Mutating a nanobody against dihydropteroate synthase

The target was dihydropteroate synthase from Mahella, possibly a single domain of it.

Target sequence: MVSLTKSIDLAQAKELLKSVGVKSPLAIDIMAKKMIHLLIRLSDVPPMAANIIKQEMLAIGGDAAVSHGALDLSVDKTDVLIMGTYDQILKALPQIKLQPFGLKRICAEIEKALAADGLPPNKEDGTVDR

Starting nanobody, numbered sequentially along the chain: QVQLVESGGGLVQAGGSLKVSCAASGRLSDFNFVAWFRQAPGKEREFVSGISKKGNLHYADSVKGRFTISRDNTKNTVSLQMDSLKPEDTAVYYCAAIRLRYGGGYYPNIYMYWGQGTQVTVSS

Modelled complex:
Amino acid sequence: MVSLTKSIDLAQAKELLKSVGVKSPLAIDIMAKKMIHLLIRLSDVPPMAANIIKQEMLAIGGDAAVSHGALDLSVDKTDVLIMGTYDQILKALPQIKLQPFGLKRICAEIEKALAADGLPPNKEDGTVDR
Amino acid sequence: QVQLVESGGGLVQAGGSLKVSCAASGRLSDFNFVAWFRQAPGKEREFVSGISKKGNLHYADSVKGRFTISRDNTKNTVSLQMDSLKPEDTAVYYCAAIRLRYGGGYYPNIYMYWGQGTQVTVSS
């Protein structure tokens, strides 16, 4: 028997994992983050920042769309469409925020938007950041 | 390996002008972007100005109309002419050469090479 689920929130993801027989709360938390796929749109991003976001998302197995003009630096700004699981985005953000071109502020805005949607960022010592 | 050396920093009075230059051991015109950054004490490094391989000029809003970036391919230099200087422009100015390569036409690899910086101090 094969069944398909196309779209899911965090609570539904955890219930699916339990229904398969996953019992460890840690395993459920780790795996549920891999089940939530996100599309994050950023506006008016400097072109070098956009290219860095794309590089880091690709490195983790996600992606980001940027304008052609960002690729050759012929524009001052570009929209960016980030594509990845919640897990991929959480893993990419620490690497992205270390880079120049205002990426620390951009990453803080992404984290704020995730938290507002019930998807808070990880904290360094395992505590949840609201 | 590319080595970058900044020069032209110094002390200048508010309203004055200064030119900083970046020289390299390799051809600067081969890089996708050559840029100036600055860092004031206690602040994060910030983008100031850059010039793309195709010659597109980029400026931070805080310096538009006062700073002019230029490239001299014969001398292999990128320079920043800084006019109408303000105390807020006081910082160490860094040159960066940036190579952006798309492996297979898709995967960007970004390589950044940094100079050691030159101090610019604007007195009131």

All structures and changes in binding described here came from computation, not experiment.

The first variant combined K54H and I98W. In the starting design, which served as the reference, the nanobody's Lys54 formed a salt bridge with target Asp72, and its Ile98 lay against target Met48 and Phe101. The variant was predicted to bind worse. Its placement on the target was uncertain, but histidine is mostly uncharged and would probably weaken the salt bridge, while tryptophan may have been too bulky.

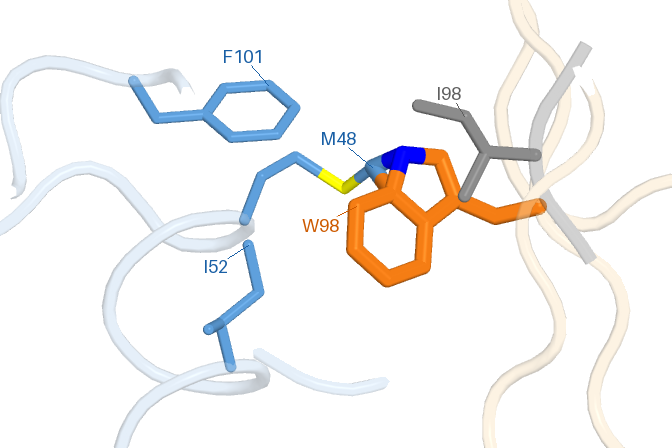
I98W near target Met48, Ile52 and Phe101, with the old side chain in gray, the new one in orange and target residues in blue. Dashes in these pictures mark polar contacts in a single prediction; some don't hold up in repeat predictions, and the text doesn't count them.

L100K and Y106S both altered CDR3, the third binding loop. Leu100 had rested on target Asn51, while Tyr106 touched target Leu58 and hydrogen-bonded to Asp63. The calculation strongly disfavored the pair and gave no reliable complex. Serine is probably too short to replace either tyrosine contact, and lysine put a charge where a nonpolar group had been.

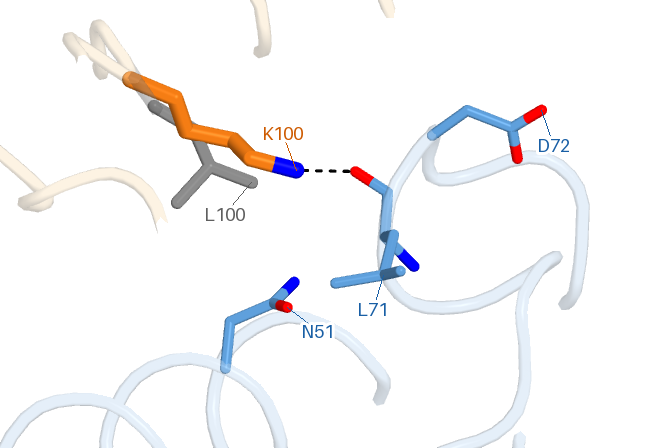
L100K near target Asn51, Leu71 and Asp72.

Next came F33Y in CDR1 and S52G in CDR2. Phe33 sat among the target's Met48, Leu73 and Phe101, and Ser52 also met Leu73. This combination was predicted to be very damaging. No dependable structure emerged, although burying a tyrosine hydroxyl among greasy side chains could be costly, and glycine has no side chain to offer Leu73.

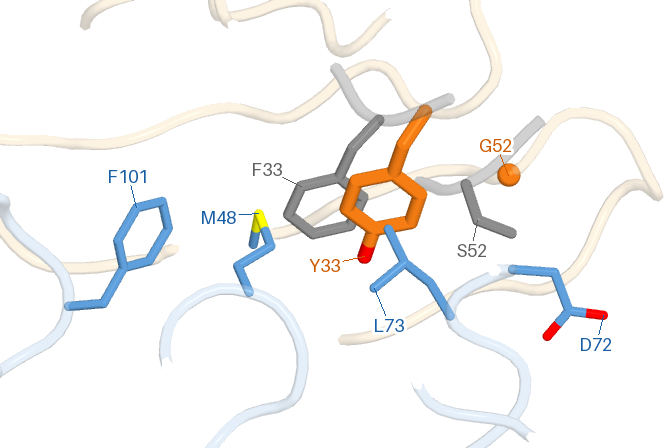
F33Y and S52G with target Met48, Leu73 and Phe101.

K54T and Y106M replaced the nanobody's partners for target Asp72 and for target Leu58 and Asp63, respectively. The result was computed to be highly unfavorable. The binding geometry was unresolved, but threonine cannot form a salt bridge and methionine cannot donate a hydrogen bond, so polar links may have gone at both sites.

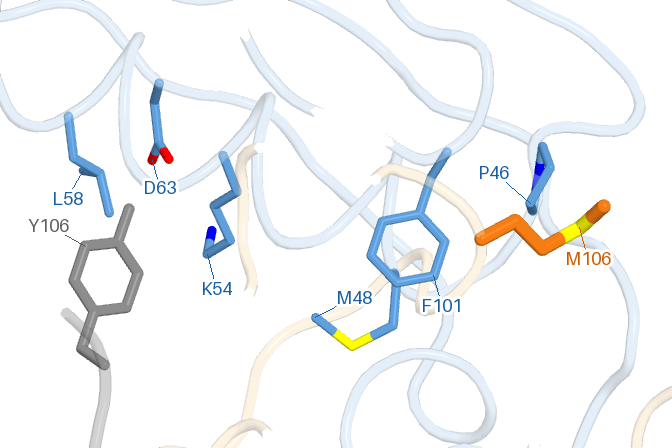
Y106M, with the variant laid onto the earlier design's pose, near target Leu58 and Asp63.

Another variant paired S52G, at the contact with target Leu73, with N109L in CDR3, where Asn109 only grazed target Gln55. It was predicted to bind much worse and could not be docked with confidence. Glycine may have loosened CDR2, a suspicion that fit both variants carrying it, though S52G was never tested alone.

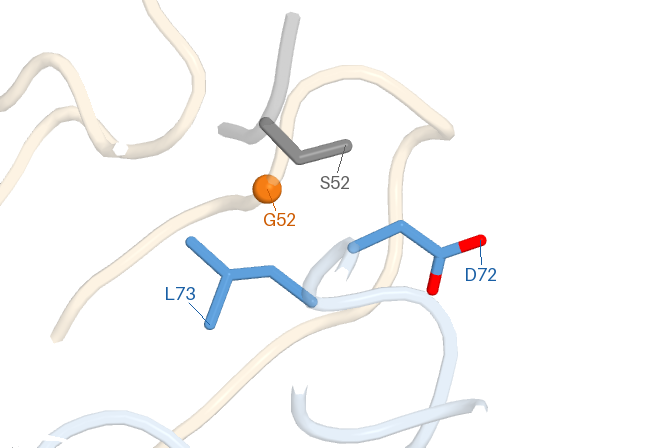
S52G beside target Asp72 and Leu73.

F33V and I110F changed two hydrophobic residues that shared target Met48. Phe33 also reached target Leu73 and Phe101, and Ile110 in CDR3 nestled against target Asn51, Ile52 and Gln55. The calculation heavily disfavored this variant. With no trustworthy model to inspect, one possibility was that valine left a gap while phenylalanine crowded the target helix.

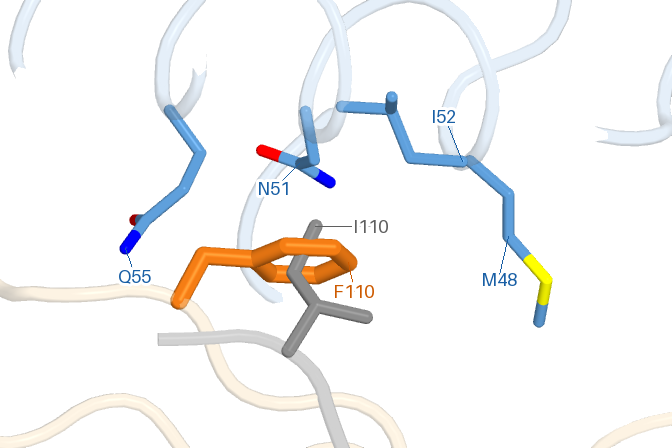
I110F against target Met48, Asn51, Ile52 and Gln55.

The same nanobody positions, on either side of target Met48, were then mutated to give F33N and I110L. Predicted binding fell sharply, and the arrangement of the complex was unclear. Asparagine is a small, polar substitute for a ring in a hydrophobic patch. Leucine matches isoleucine in size but branches differently, which may also have mattered.

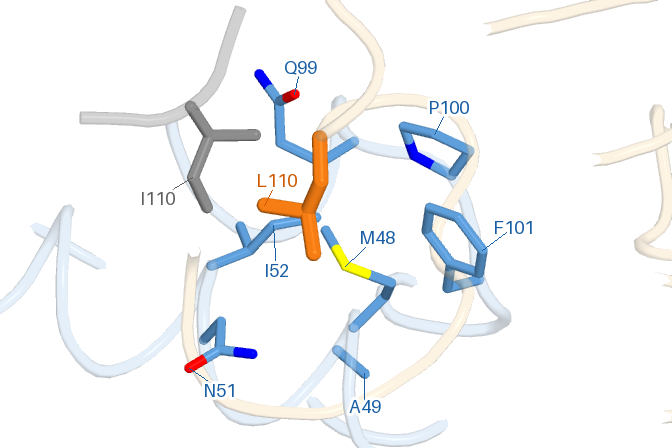
I110L, with the variant superimposed on the earlier design's pose, near target Met48, Asn51 and Ile52.

L100G and Y102F involved the CDR3 residues around target Asn51. Leu100 leaned on it, and Tyr102 hydrogen-bonded to it while touching target Leu71. The mutations were computed to be very unfavorable, with no convincing placement. Phenylalanine lacks the hydroxyl for that bond, and glycine could have cost both packing and loop rigidity.

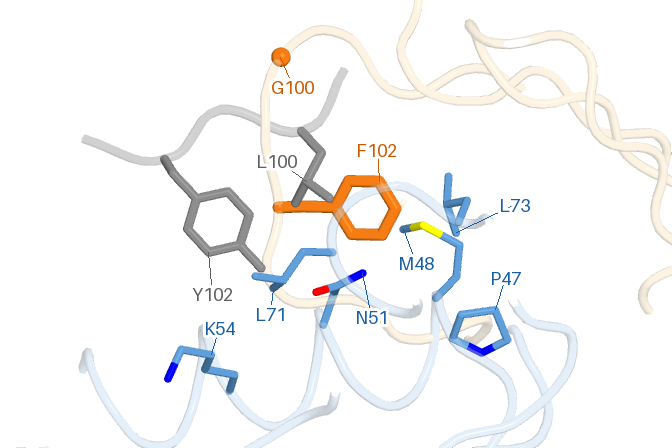
Y102F and L100G, overlaid on the earlier design's pose, with target Asn51 and Leu71.

N56I in CDR2 was tried with L100S. Asn56 had lain along target Leu73 and Ser74, and Leu100 against Asn51. This variant was predicted to bind far worse. Its contacts could not be assigned reliably, but isoleucine may have suited the partly polar target loop poorly, and serine removed most of the leucine's nonpolar surface.

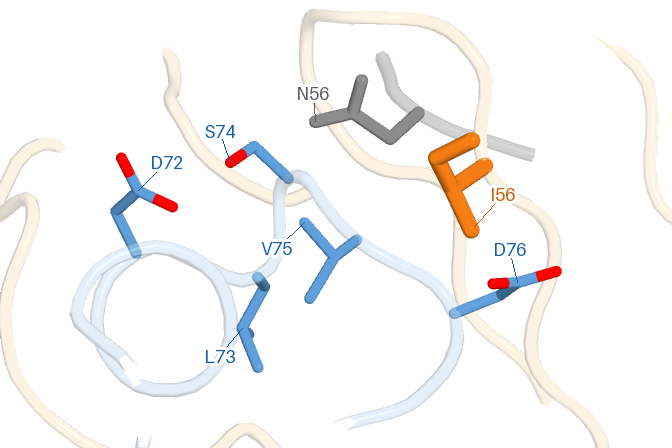
N56I beside the target loop from Asp72 to Asp76.

N56K changed that same neighbor of target Leu73 and Ser74, and came with P108L in CDR3, where Pro108 rested on the target's Lys54 and Gln55. The calculation strongly favored the pair, and this variant became the reference. Lys56 kept the contact with Ser74 and formed a salt bridge with target Asp76. Leu108 retained the proline's partners and also reached target Asn51 and Leu71. Elsewhere, nanobody Leu100 picked up target Met48, and nanobody Tyr107 drew away from Leu58. Charge pairing and fuller packing were both plausible causes, and their shares could not be separated.

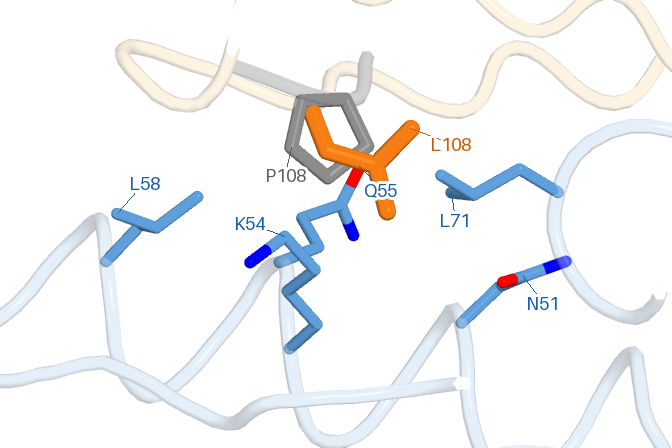
P108L with target Asn51, Lys54, Gln55 and Leu71.

On this new reference, S52A was combined with M112W in CDR3. Ser52 touched target Leu73, and Met112 touched target Ile52 and Pro100. The variant was predicted to be advantageous and became the reference in turn, carrying all four mutations forward. Ala52 still met Leu73, suggesting that the serine hydroxyl was dispensable. Trp112 lay on target Met48 and Phe101 instead of the methionine's partners, while nanobody Ile98 lost its contact with Phe101 and Leu100 its contact with Met48. The large ring may have covered this hydrophobic patch better, though alanine could also have contributed.

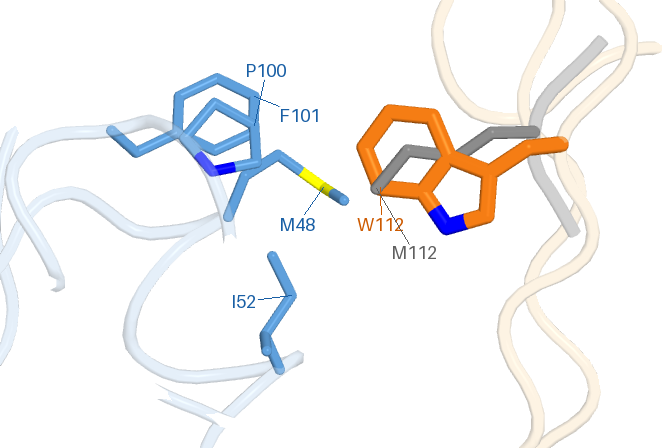
M112W among target Met48, Ile52, Pro100 and Phe101.

H58F in CDR2 and I110V followed. His58 hydrogen-bonded to the backbone of target Leu73. Ile110 contacted target Met48, Asn51, Ile52 and Gln55, with a backbone hydrogen bond to Gln55. The pair was predicted to be severely damaging. Phe58 could not make the histidine's bond and touched target Pro47 instead. Val110 held on to Gln55, including the hydrogen bond, but lost its other partners. Either loss could have explained the outcome.

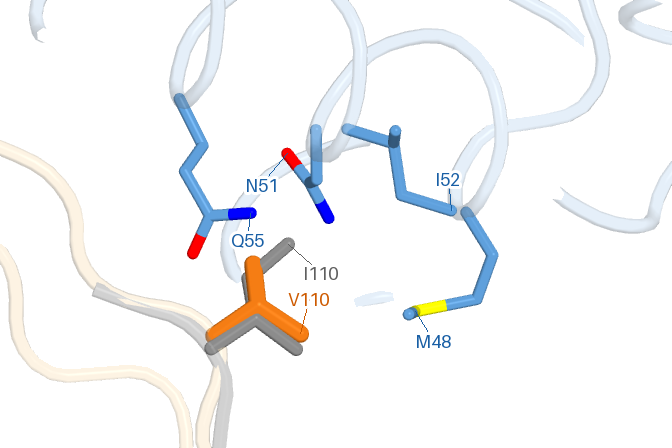
I110V with target Met48, Asn51, Ile52 and Gln55.

Y106I was paired with I110M. In this reference, Tyr106 merely brushed target Leu58, while Ile110 was set against the target helix from Met48 to Gln55. The calculation disfavored the variant by a wide margin. Yet Ile106 still brushed Leu58, and Met110 kept all the isoleucine's contacts. Nanobody Tyr102 did lose its contact with target Lys54, but the contacts did not readily account for so large a change.

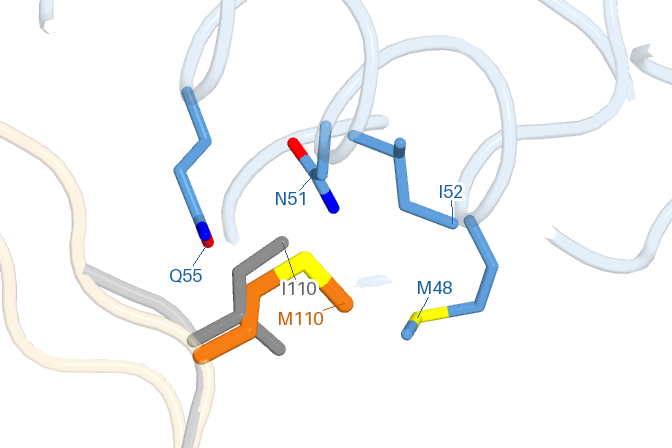
I110M against target Met48, Asn51, Ile52 and Gln55.

I98V and L108S shortened two CDR3 side chains. Ile98 now made only marginal contact with target Met48, whereas Leu108 sat against the target's Asn51 and Lys54. The variant was computed to be much less favorable and had no well-defined binding mode. Serine probably gave up the leucine's packing on the helix, although an effect of valine could not be excluded.

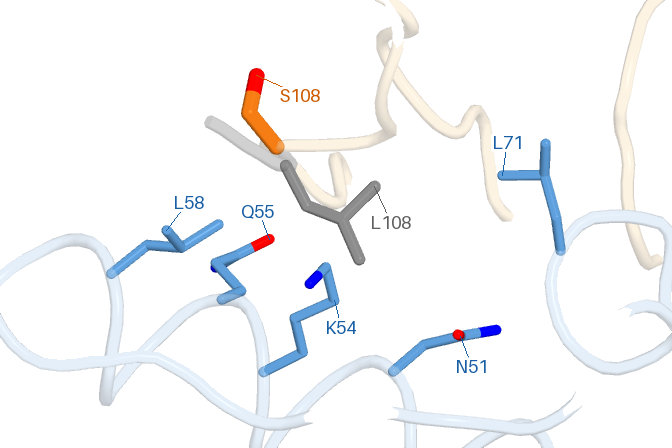
L108S near target Asn51, Lys54 and Gln55.

L100E and Y107F affected residues at the fringe of the interface, with Leu100 skimming target Asn51 and Leu71, and Tyr107 skimming Leu58. The variant was predicted to bind much worse, and its position on the target was uncertain. Such light contacts did little to explain this. Every replacement of Leu100 had appeared in a disfavored pair, so the leucine may have helped shape CDR3.

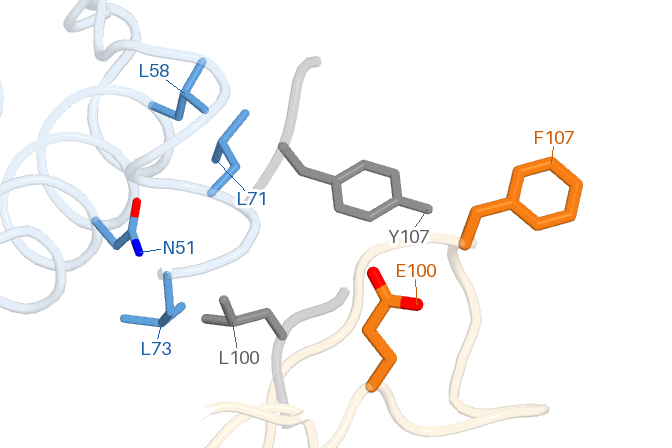
L100E and Y107F, laid onto the earlier design's pose, near target Asn51, Leu58 and Leu71.

Y102N was combined with I110Y. Tyr102 lay against the target's Lys54 and Leu71, and Ile110 against Met48, Asn51, Ile52 and Gln55. The calculation strongly disfavored these mutations and produced no credible complex. Asparagine probably could not cover the surface the ring had, and tyrosine may have overfilled the isoleucine's site.

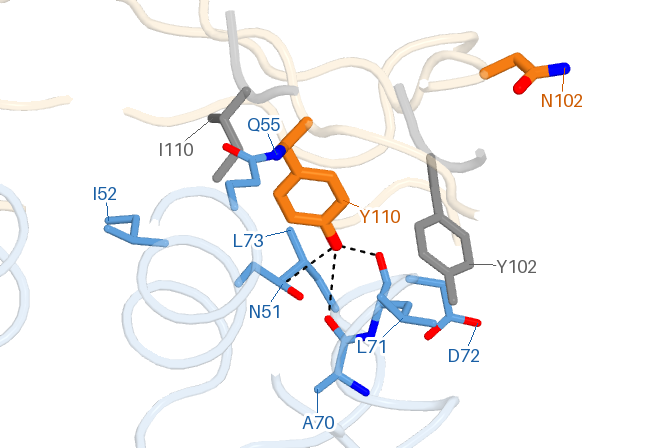
I110Y and Y102N with target Asn51, Ile52, Gln55 and Leu71.

The best design overall therefore carried S52A, N56K, P108L and M112W. It was predicted to bind far better than the starting nanobody, and its interface was modelled with confidence.

Final sequence: QVQLVESGGGLVQAGGSLKVSCAASGRLSDFNFVAWFRQAPGKEREFVSGIAKKGKLHYADSVKGRFTISRDNTKNTVSLQMDSLKPEDTAVYYCAAIRLRYGGGYYLNIYWYWGQGTQVTVSS

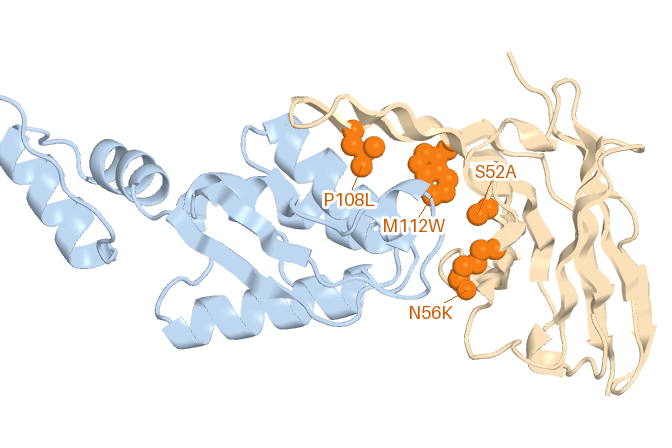
The whole final complex, with the target in pale blue, the nanobody in pale orange and the side chains that differ from the start as orange spheres.

Against this target, the predictions favored aromatic cover for the hydrophobic patch formed by Met48, Leu73, Pro100 and Phe101, supplied by the nanobody's Phe33 and Trp112 and its framework residues Phe37 and Phe47. Along the target helix from Met48 to Gln55, they favored nonpolar packing from Leu108 and Ile110, with Tyr102 spanning target Lys54 and Leu71.

Around that core, the best model paired opposite charges: nanobody Lys54 with target Asp72, Lys56 with target Asp76, and framework Glu44 with target Lys104. Target Leu73 was met by a small side chain, Ala52, and by a hydrogen bond from nanobody His58 to its backbone.

The predictions argued against glycine at nanobody position 52, removing the charge at 54 or the hydrogen-bonding group at 58, shrinking 108, and replacing Phe33, Ile98, Leu100, Tyr102, Tyr106 or Ile110, even with close relatives. Because every variant carried two mutations, these preferences remained inferences from pairs.